# A nanobody against a head-tail adaptor protein

The target is a head-tail adaptor protein from Rhodobacterales, or possibly one domain of it. Its site combines a largely hydrophobic helix with loops and strands bearing both charged and nonpolar side chains.

Target sequence: MNAFATAMNMIFTDPNMAMDAIWFTGGTGPGVAIRVIRKSSDEITPFGAGRIQSETTQIDARVADMPTPASGDQIRIGQEDFILQGDPKLDRERLIWTLNTRTP

Starting nanobody: QVQLQESGGGLVQAGGSLRLSCAASGYTSSIIFMGWYRQAPGKEREFVAAILIGGRIYYADSVKGRFTISRDNAKNTVYLQMNSLKPEDTAVYYCAALLIRSDYRFYWGQGTQVTVSS

In silico complex, binder last:
């Protein structure tokens, strides 16, 4: 496992950096439990993925946990729901999805 | 331009101790992971220890109980206290940092040699 992948796995399993979520393909079916980072366009907080007050909510997920994200999919974090908008974006190492979302 | 500057490497007898330092500068976004990897001749670079921005610490199994990582919050500097050193700890030790802004970026220091003589 390369050094970047090792670091990202630590980040996504850290309770302060990442949080539990459920991914629903197209908003249907039983969903898949995953770890996500919720971030603003401009910062991350030390208590996990940033809870932003911006116009957009970005959610990051590992490709290994979410192999086929698509526009219209739903992610649930606690009691909050997010709908994926547009095409998911891969990072330069092709290990992390960045997902733009809206609330229903 | 992000720069990571290691110091503290050298030659030490087995059973001895060394303390490595890594100072980060030139960053324009949050450092979310800072730590150490090492590479011995003919081997792949391997994880040693890291501190995440929230303070959680991770160690490779091979160094637990012997190495201690710490940081100076005011200076974005991490330290690796290496005790009970063994010849198999001989390697170039690299500081590594992970930054996030629009994407995740991983940075390396130049490396510092640690040699443990038998």
């Amino acid at each position: 496992m390369n050094a970047f992948a090792t670091a990202m796995n630590m980040i996504f399993t850290d309770p302060n950096m990442a949080m539990d979520a459920i991914w629903f393909t197209g908003g249907t079916g039983p969903g898949v439990a995953i770890r996500v980072i919720r971030k603003s366009s401009d910062e991350i907080t030390p208590f996990g993925a940033g809870r932003i007050q911006s116009e957009t909510t970005q959610i990051d997920a590992r490709v290994a946990d979410m192999p086929t994200p698509a526009s219209g999919d739903q992610i649930r974090i606690g009691q909050e729901d997010f709908i994926l908008q547009g095409d998911p974006k891969l990072d330069r190492e092709r290990l992390i999805w960045t997902l733009n979302t809206r609330t229903p | 331009q992000v720069q990571l500057q290691e110091s503290g490497g050298g030659l030490v007898q087995a059973g001895g101790s060394l303390r490595l330092s890594c100072a980060a500068s030139g960053y324009t976004s949050s450092i979310i992971f800072m730590g150490w990897y090492r590479q011995a001749p003919g081997k792949e670079r391997e994880f040693v220890a890291a501190i995440l921005i929230g303070g959680r610490i991770y160690y490779a199994d091979s160094v637990k109980g012997r190495f201690t990582i710490s940081r100076d919050n005011a200076k974005n500097t991490v330290y690796l206290q290496m005790n009970s050193l063994k010849p198999e700890d001989t390697a170039v030790y690299y500081c590594a940092a992970l930054l996030i802004r629009s994407d995740y970026r991983f940075y390396w220091g130049q490396g510092t040699q640690v040699t443990v003589s038998s």

Numbering runs sequentially along each chain, following no antibody scheme. Residues belong to the binder unless labelled as the target's. All structures and binding effects here are computed, not measured. Each mutant is built on, and compared with, the incumbent, the best design so far.

## 1. L52V+Y104F+F106W

The interface after L52V+Y104F+F106W is predicted to be far less stable. V52 no longer reaches target I11, and F104 lacks the hydroxyl that bonded to target D60, while W106 stays on the helix. Two salt bridges also disappear elsewhere, so no single loss can be blamed.

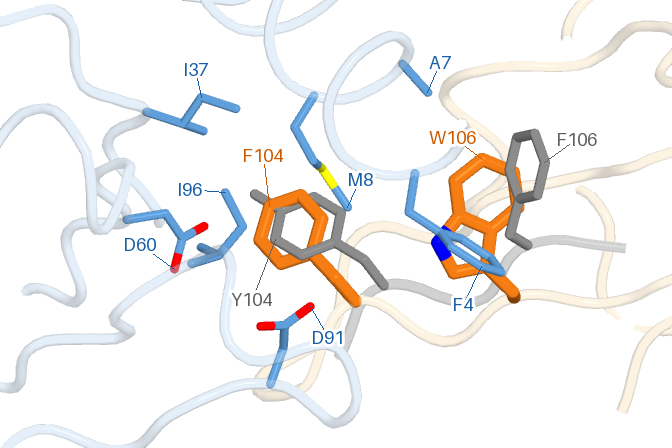
Y104F and F106W near target F4, M8 and D60, with old side chains gray, new ones orange and target residues blue. In every panel, a dashed line is a polar contact in that particular model; the text follows the consensus of the predictions, so the two can differ.

## 2. L98A+F106N

Carrying L98A+F106N, the nanobody is expected to bind far more weakly. A98 gives up close packing against target F4 and M8, and N106 loses target A3 and A7. Together they probably leave the hydrophobic helix poorly covered.

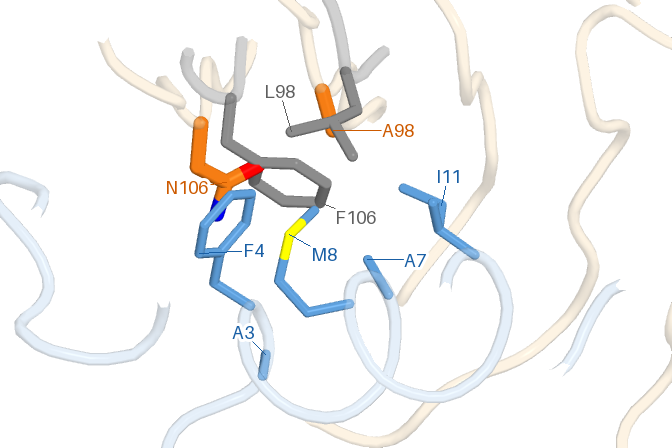
L98A and F106N beside target F4, A7 and M8.

## 3. L52E+S102F

L52E+S102F appears to impair modelled binding severely. E52 keeps leucine's neighbours, target I11 and D14, but sets a negative charge beside the aspartate. Repulsion may outweigh the new hydrogen bond from the F102 backbone to target K39.

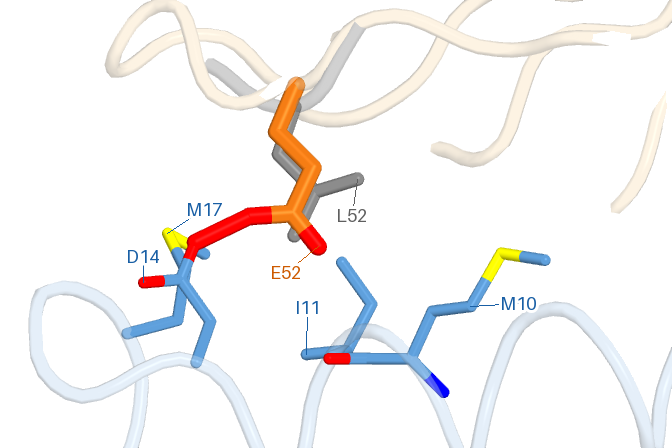
L52E beside target I11 and D14.

## 4. F33Y+R56S

After F33Y+R56S, the computed interface is about as stable as before, and the incumbent stays. Either ring at position 33 rests on target A7. The R56 salt bridge to target D14 gives way to hydrogen bonds from S56 and Y58, plausibly an even trade.

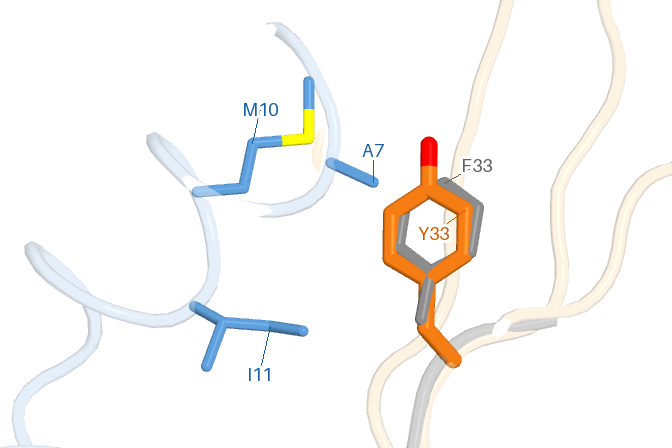
F33Y near target A7, M10 and I11.

## 5. G54K+Y58N+D103N

With G54K+Y58N+D103N, the nanobody is predicted to bind more strongly and becomes the incumbent. K54 lies against target N16 and M17, where glycine offered almost nothing, and N58 maintains contact with target M10. The added packing may explain the gain, which comes despite lost salt bridges to target R92 and D14.

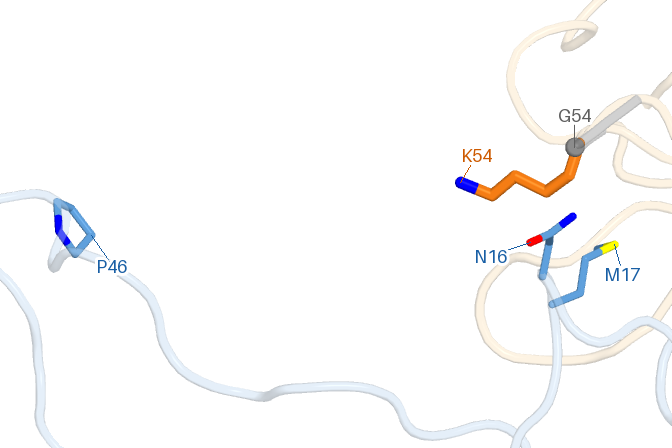
G54K beside target N16 and M17.

## 6. F33V+Y104E

F33V+Y104E is predicted to impair binding greatly. It removes one ring from target A7 and another from target F4, M8, D60 and I96. Glutamate might also repel target D60, but the mutant cannot be placed reliably, so its contacts are unknown.

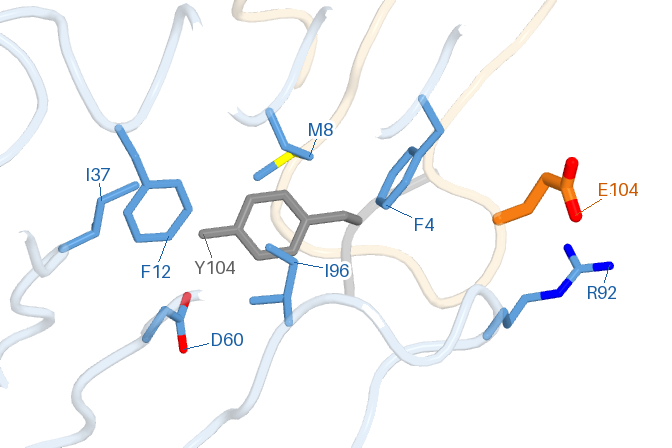
Y104E, laid onto the earlier design's pose, near target F4, D60 and I96.

## 7. I31D+R56S+S102D

The modelled interface after I31D+R56S+S102D is more stable, and all three mutations are carried forward. S56 exchanges arginine's hydrogen bond to the target T13 backbone for bonds to target D14 and N16. Neither aspartate makes a lasting contact. R56S also appeared in the neutral mutant 4, so it cannot take sole credit.

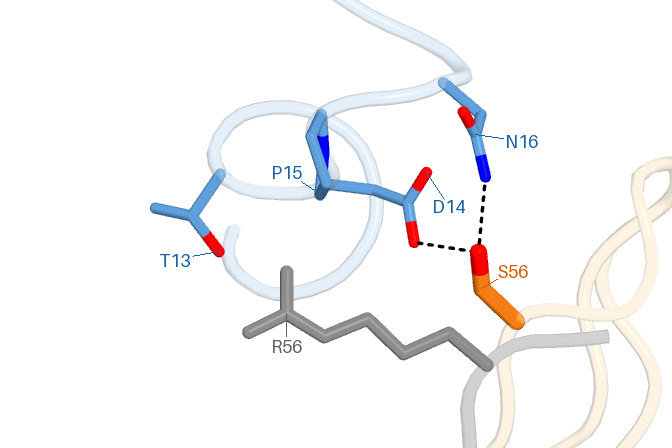
R56S beside target T13, D14 and N16.

## 8. I53D+L98Y+R101Y

Carrying I53D+L98Y+R101Y, the nanobody is expected to be a weaker binder. D53 puts a charge against nonpolar target M17, while Y101 adds contact with target E43. Y98 meets target A7 and M8, but both it and Y104 leave target F4, suggesting that the larger side chain disturbs the fit.

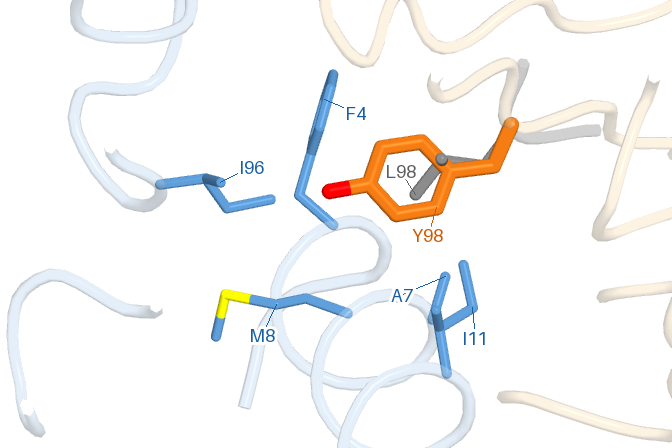
L98Y among target F4, A7, M8 and I11.

## 9. I53P+I100Y

I53P+I100Y appears to improve computed binding, giving a new incumbent. Where I100 touched target I11, Y100 spans target M17, I37 and K39. P53 picks up target I11 while keeping target M17. The mutations may be complementary, with proline covering the helix as tyrosine reaches the strands.

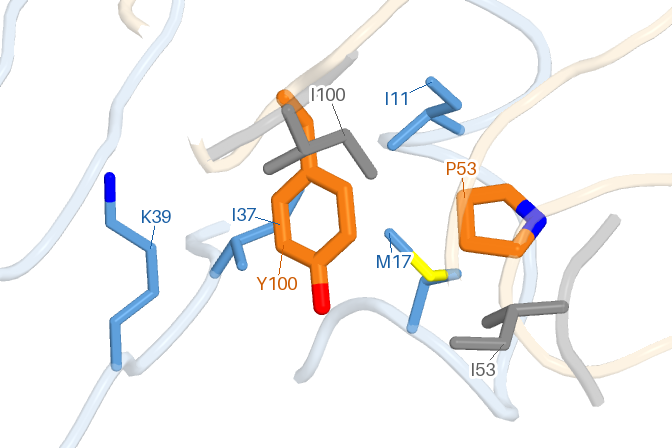
I53P and I100Y with target I11, M17, I37 and K39.

## 10. L52M+S56H+Y100M

The interface after L52M+S56H+Y100M is predicted to be less stable. H56 loses serine's hydrogen bonds to target D14 and N16, and M100 loses target K39. Both methionines gain target I11, apparently without making up the difference.

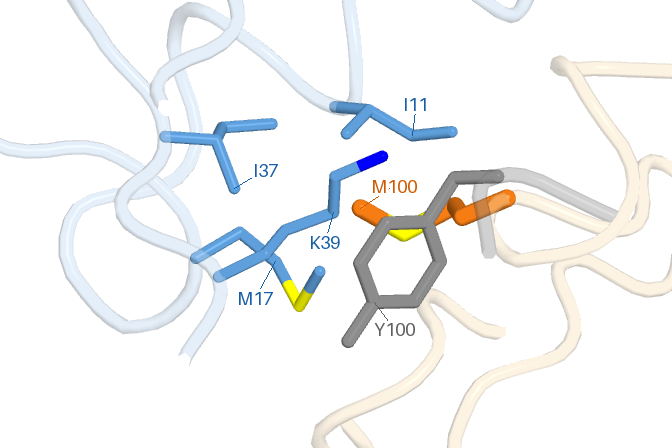
Y100M near target I11, M17, I37 and K39.

## 11. L52R+S56R+Y104L

With L52R+S56R+Y104L, the nanobody is modelled as a far weaker binder. R52 gains a salt bridge to target D14, but R56 forfeits serine's hydrogen bonds. L104 retains only target F4, losing target F12, D60 and I96, which suggests that leucine cannot match tyrosine's reach or polar tip.

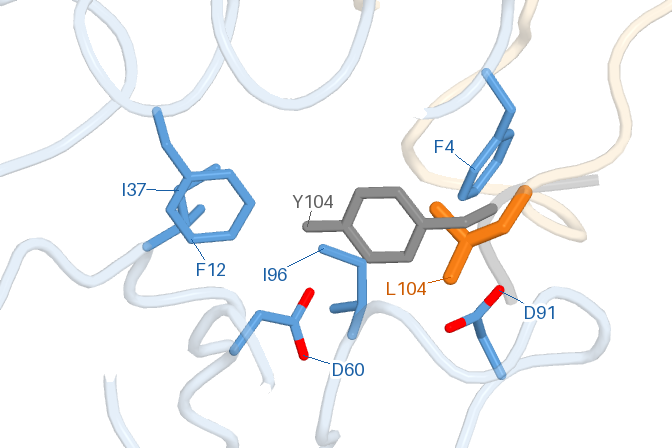
Y104L among target F4, F12, D60 and I96.

## 12. S56D+Y104K+F106I

S56D+Y104K+F106I is expected to impair binding. D56 still bonds to target N16 but brings like charge near target D14, while I106 keeps phenylalanine's partners. K104 loses target F12, yet touches target F4 and I96 and forms a salt bridge with target D60, perhaps partly replacing tyrosine.

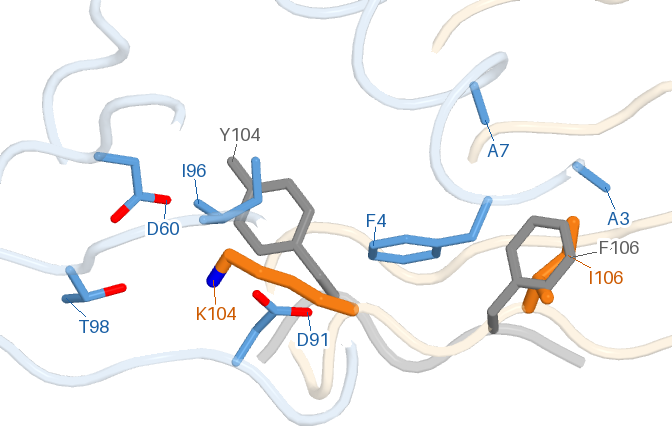
Y104K and F106I near target A3, F4, D60 and I96.

## 13. S56P+N58L+Y104Q

After S56P+N58L+Y104Q, the computed interface is far less stable. P56 cannot make serine's hydrogen bonds, and L58 remains on target M10. Q104 preserves the bond to target D60 but none of the ring's packing, so that bond alone seems insufficient.

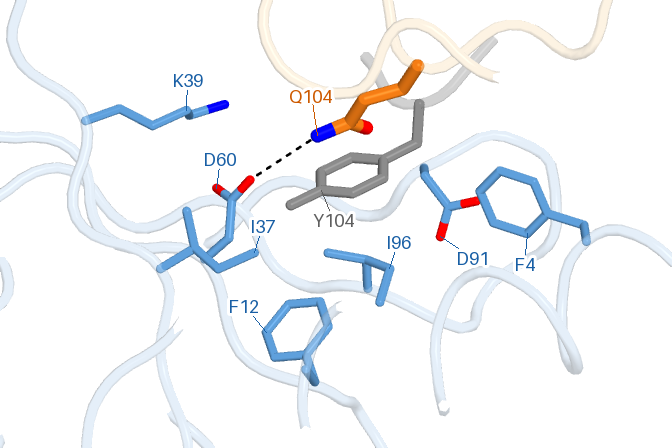
Y104Q near target F4, F12, D60 and I96.

## 14. L98Y+Y100M+R101E

Carrying L98Y+Y100M+R101E, the nanobody is predicted to bind more weakly. M100 loses target K39, and E101 finds no steady partner. As in mutant 8, positions 98 and 104 both lose target F4, supporting the inference that tyrosine fits position 98 poorly.

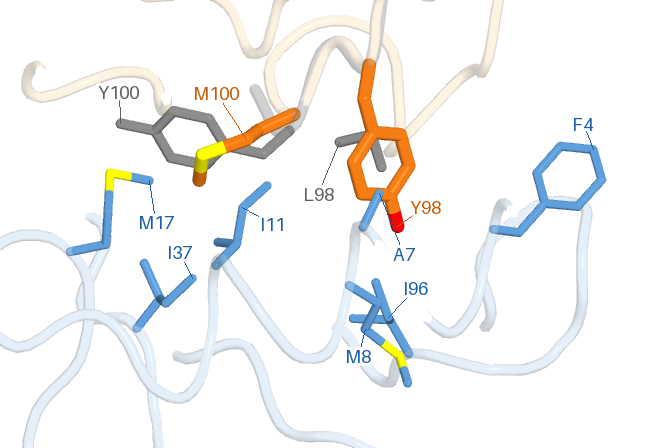
L98Y and Y100M with target F4, I11, M17 and I37.

## 15. N58V+N103Y+F106L

N58V+N103Y+F106L appears to impair modelled binding sharply. V58 and L106 keep their predecessors' partners, and Y103 makes no stable contact where asparagine only grazed a target loop. Nearby, L98 loses target I11 and Y104 loses target F12, but these shifts hardly explain so large a decline.

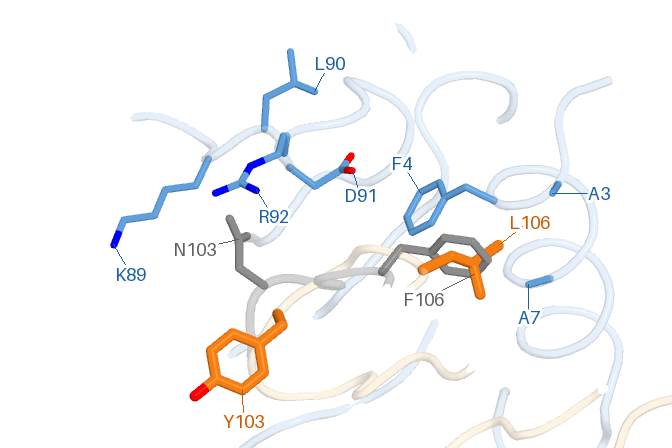
N103Y and F106L near target A3, F4, D91 and R92.

## 16. K54R+L98A+Y100V

The interface after K54R+L98A+Y100V is expected to be less stable. A98 falls short of target F4 and I11, and V100 of target I37 and K39. The lost packing probably outweighs a new hydrogen bond from R54 to the target N16 backbone.

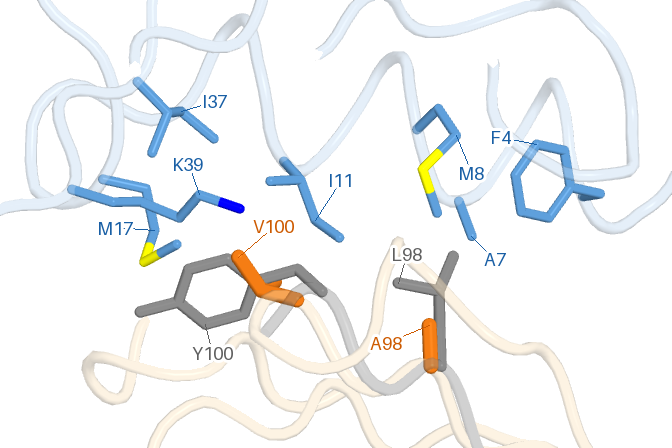
L98A and Y100V with target F4, I11, M17 and I37.

## 17. K54G+N58M+Y100L

With K54G+N58M+Y100L, the nanobody is computed to be a weaker binder. G54 only brushes target N16 and M17, and L100 trades target M17, I37 and K39 for target I11. M58 stays on target M10, so reduced coverage of the loop and strands is the likelier cause.

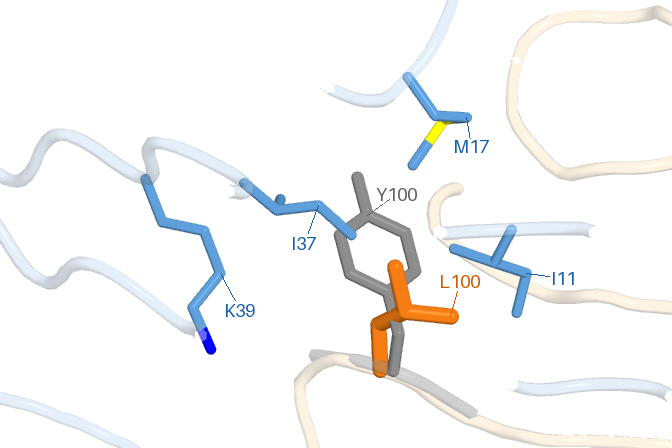
Y100L near target I11, M17, I37 and K39.

## 18. N58S+N103F+Y104D

N58S+N103F+Y104D is predicted to impair binding greatly. S58 nearly loses target M10, and the short, charged D104 gives up tyrosine's packing and its bond to target D60. F103 gains contact with target M8 and D60, apparently too little to compensate.

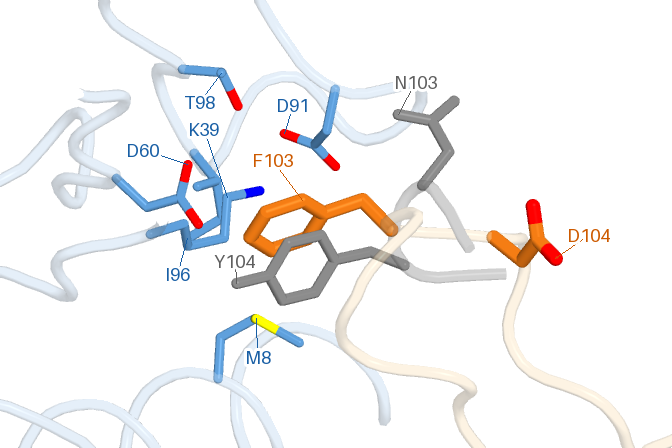
N103F and Y104D near target M8, D60 and I96, with the old binder laid onto the new pose.

## 19. F33Y+N58L+Y100L

After F33Y+N58L+Y100L, the modelled interface is less stable. Y33 adds target M10, which L58 also touches. L100 again retreats from the strands to target I11, while P53 and L98 lose that residue, suggesting that leucine competes for surface already covered.

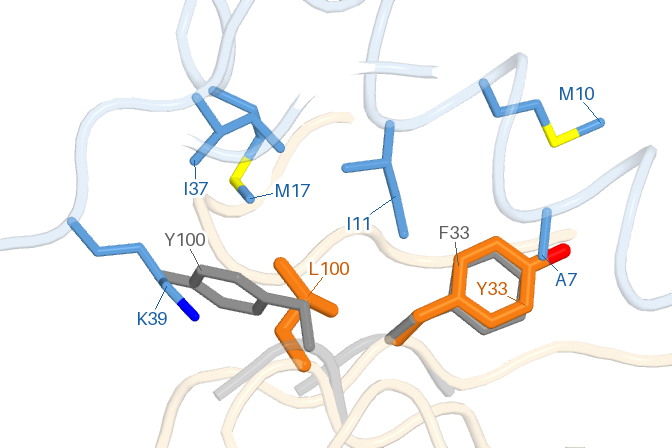
F33Y and Y100L with target M10, I11, I37 and K39.

## The resulting design

Mutant 9 is the best overall, with far better predicted binding than the start. It accumulates G54K+Y58N+D103N, I31D+R56S+S102D and I53P+I100Y.

Final sequence: QVQLQESGGGLVQAGGSLRLSCAASGYTSSDIFMGWYRQAPGKEREFVAAILPKGSINYADSVKGRFTISRDNAKNTVYLQMNSLKPEDTAVYYCAALLYRDNYRFYWGQGTQVTVSS

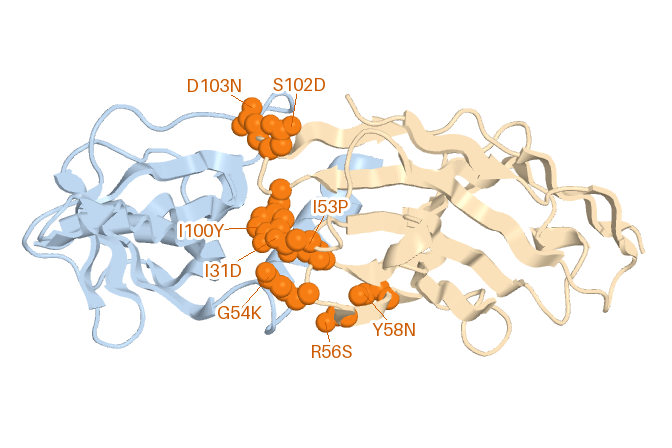
The final complex, with the target pale blue, the binder pale orange and side chains that differ from the start as orange spheres.

## What this target wants

The predictions favor broad hydrophobic cover of the target helix, supplied by F33, L52, P53, L98 and F106 together with framework residues Y37, F47 and W108. Toward the strands they favor two CDR3 tyrosines: Y100 reaches target I37 and K39, and Y104 combines ring packing with a hydrogen bond to target D60. At the loop after the helix, they favor a long side chain at 54 and a small hydrogen-bonding one at 56.

Because the mutations come in groups, these preferences are inferences. The predictions argue against replacing either tyrosine or F106, putting alanine or tyrosine at 98, and placing acids at 52 or 56 beside target D14. The starting salt bridges, by contrast, appear dispensable.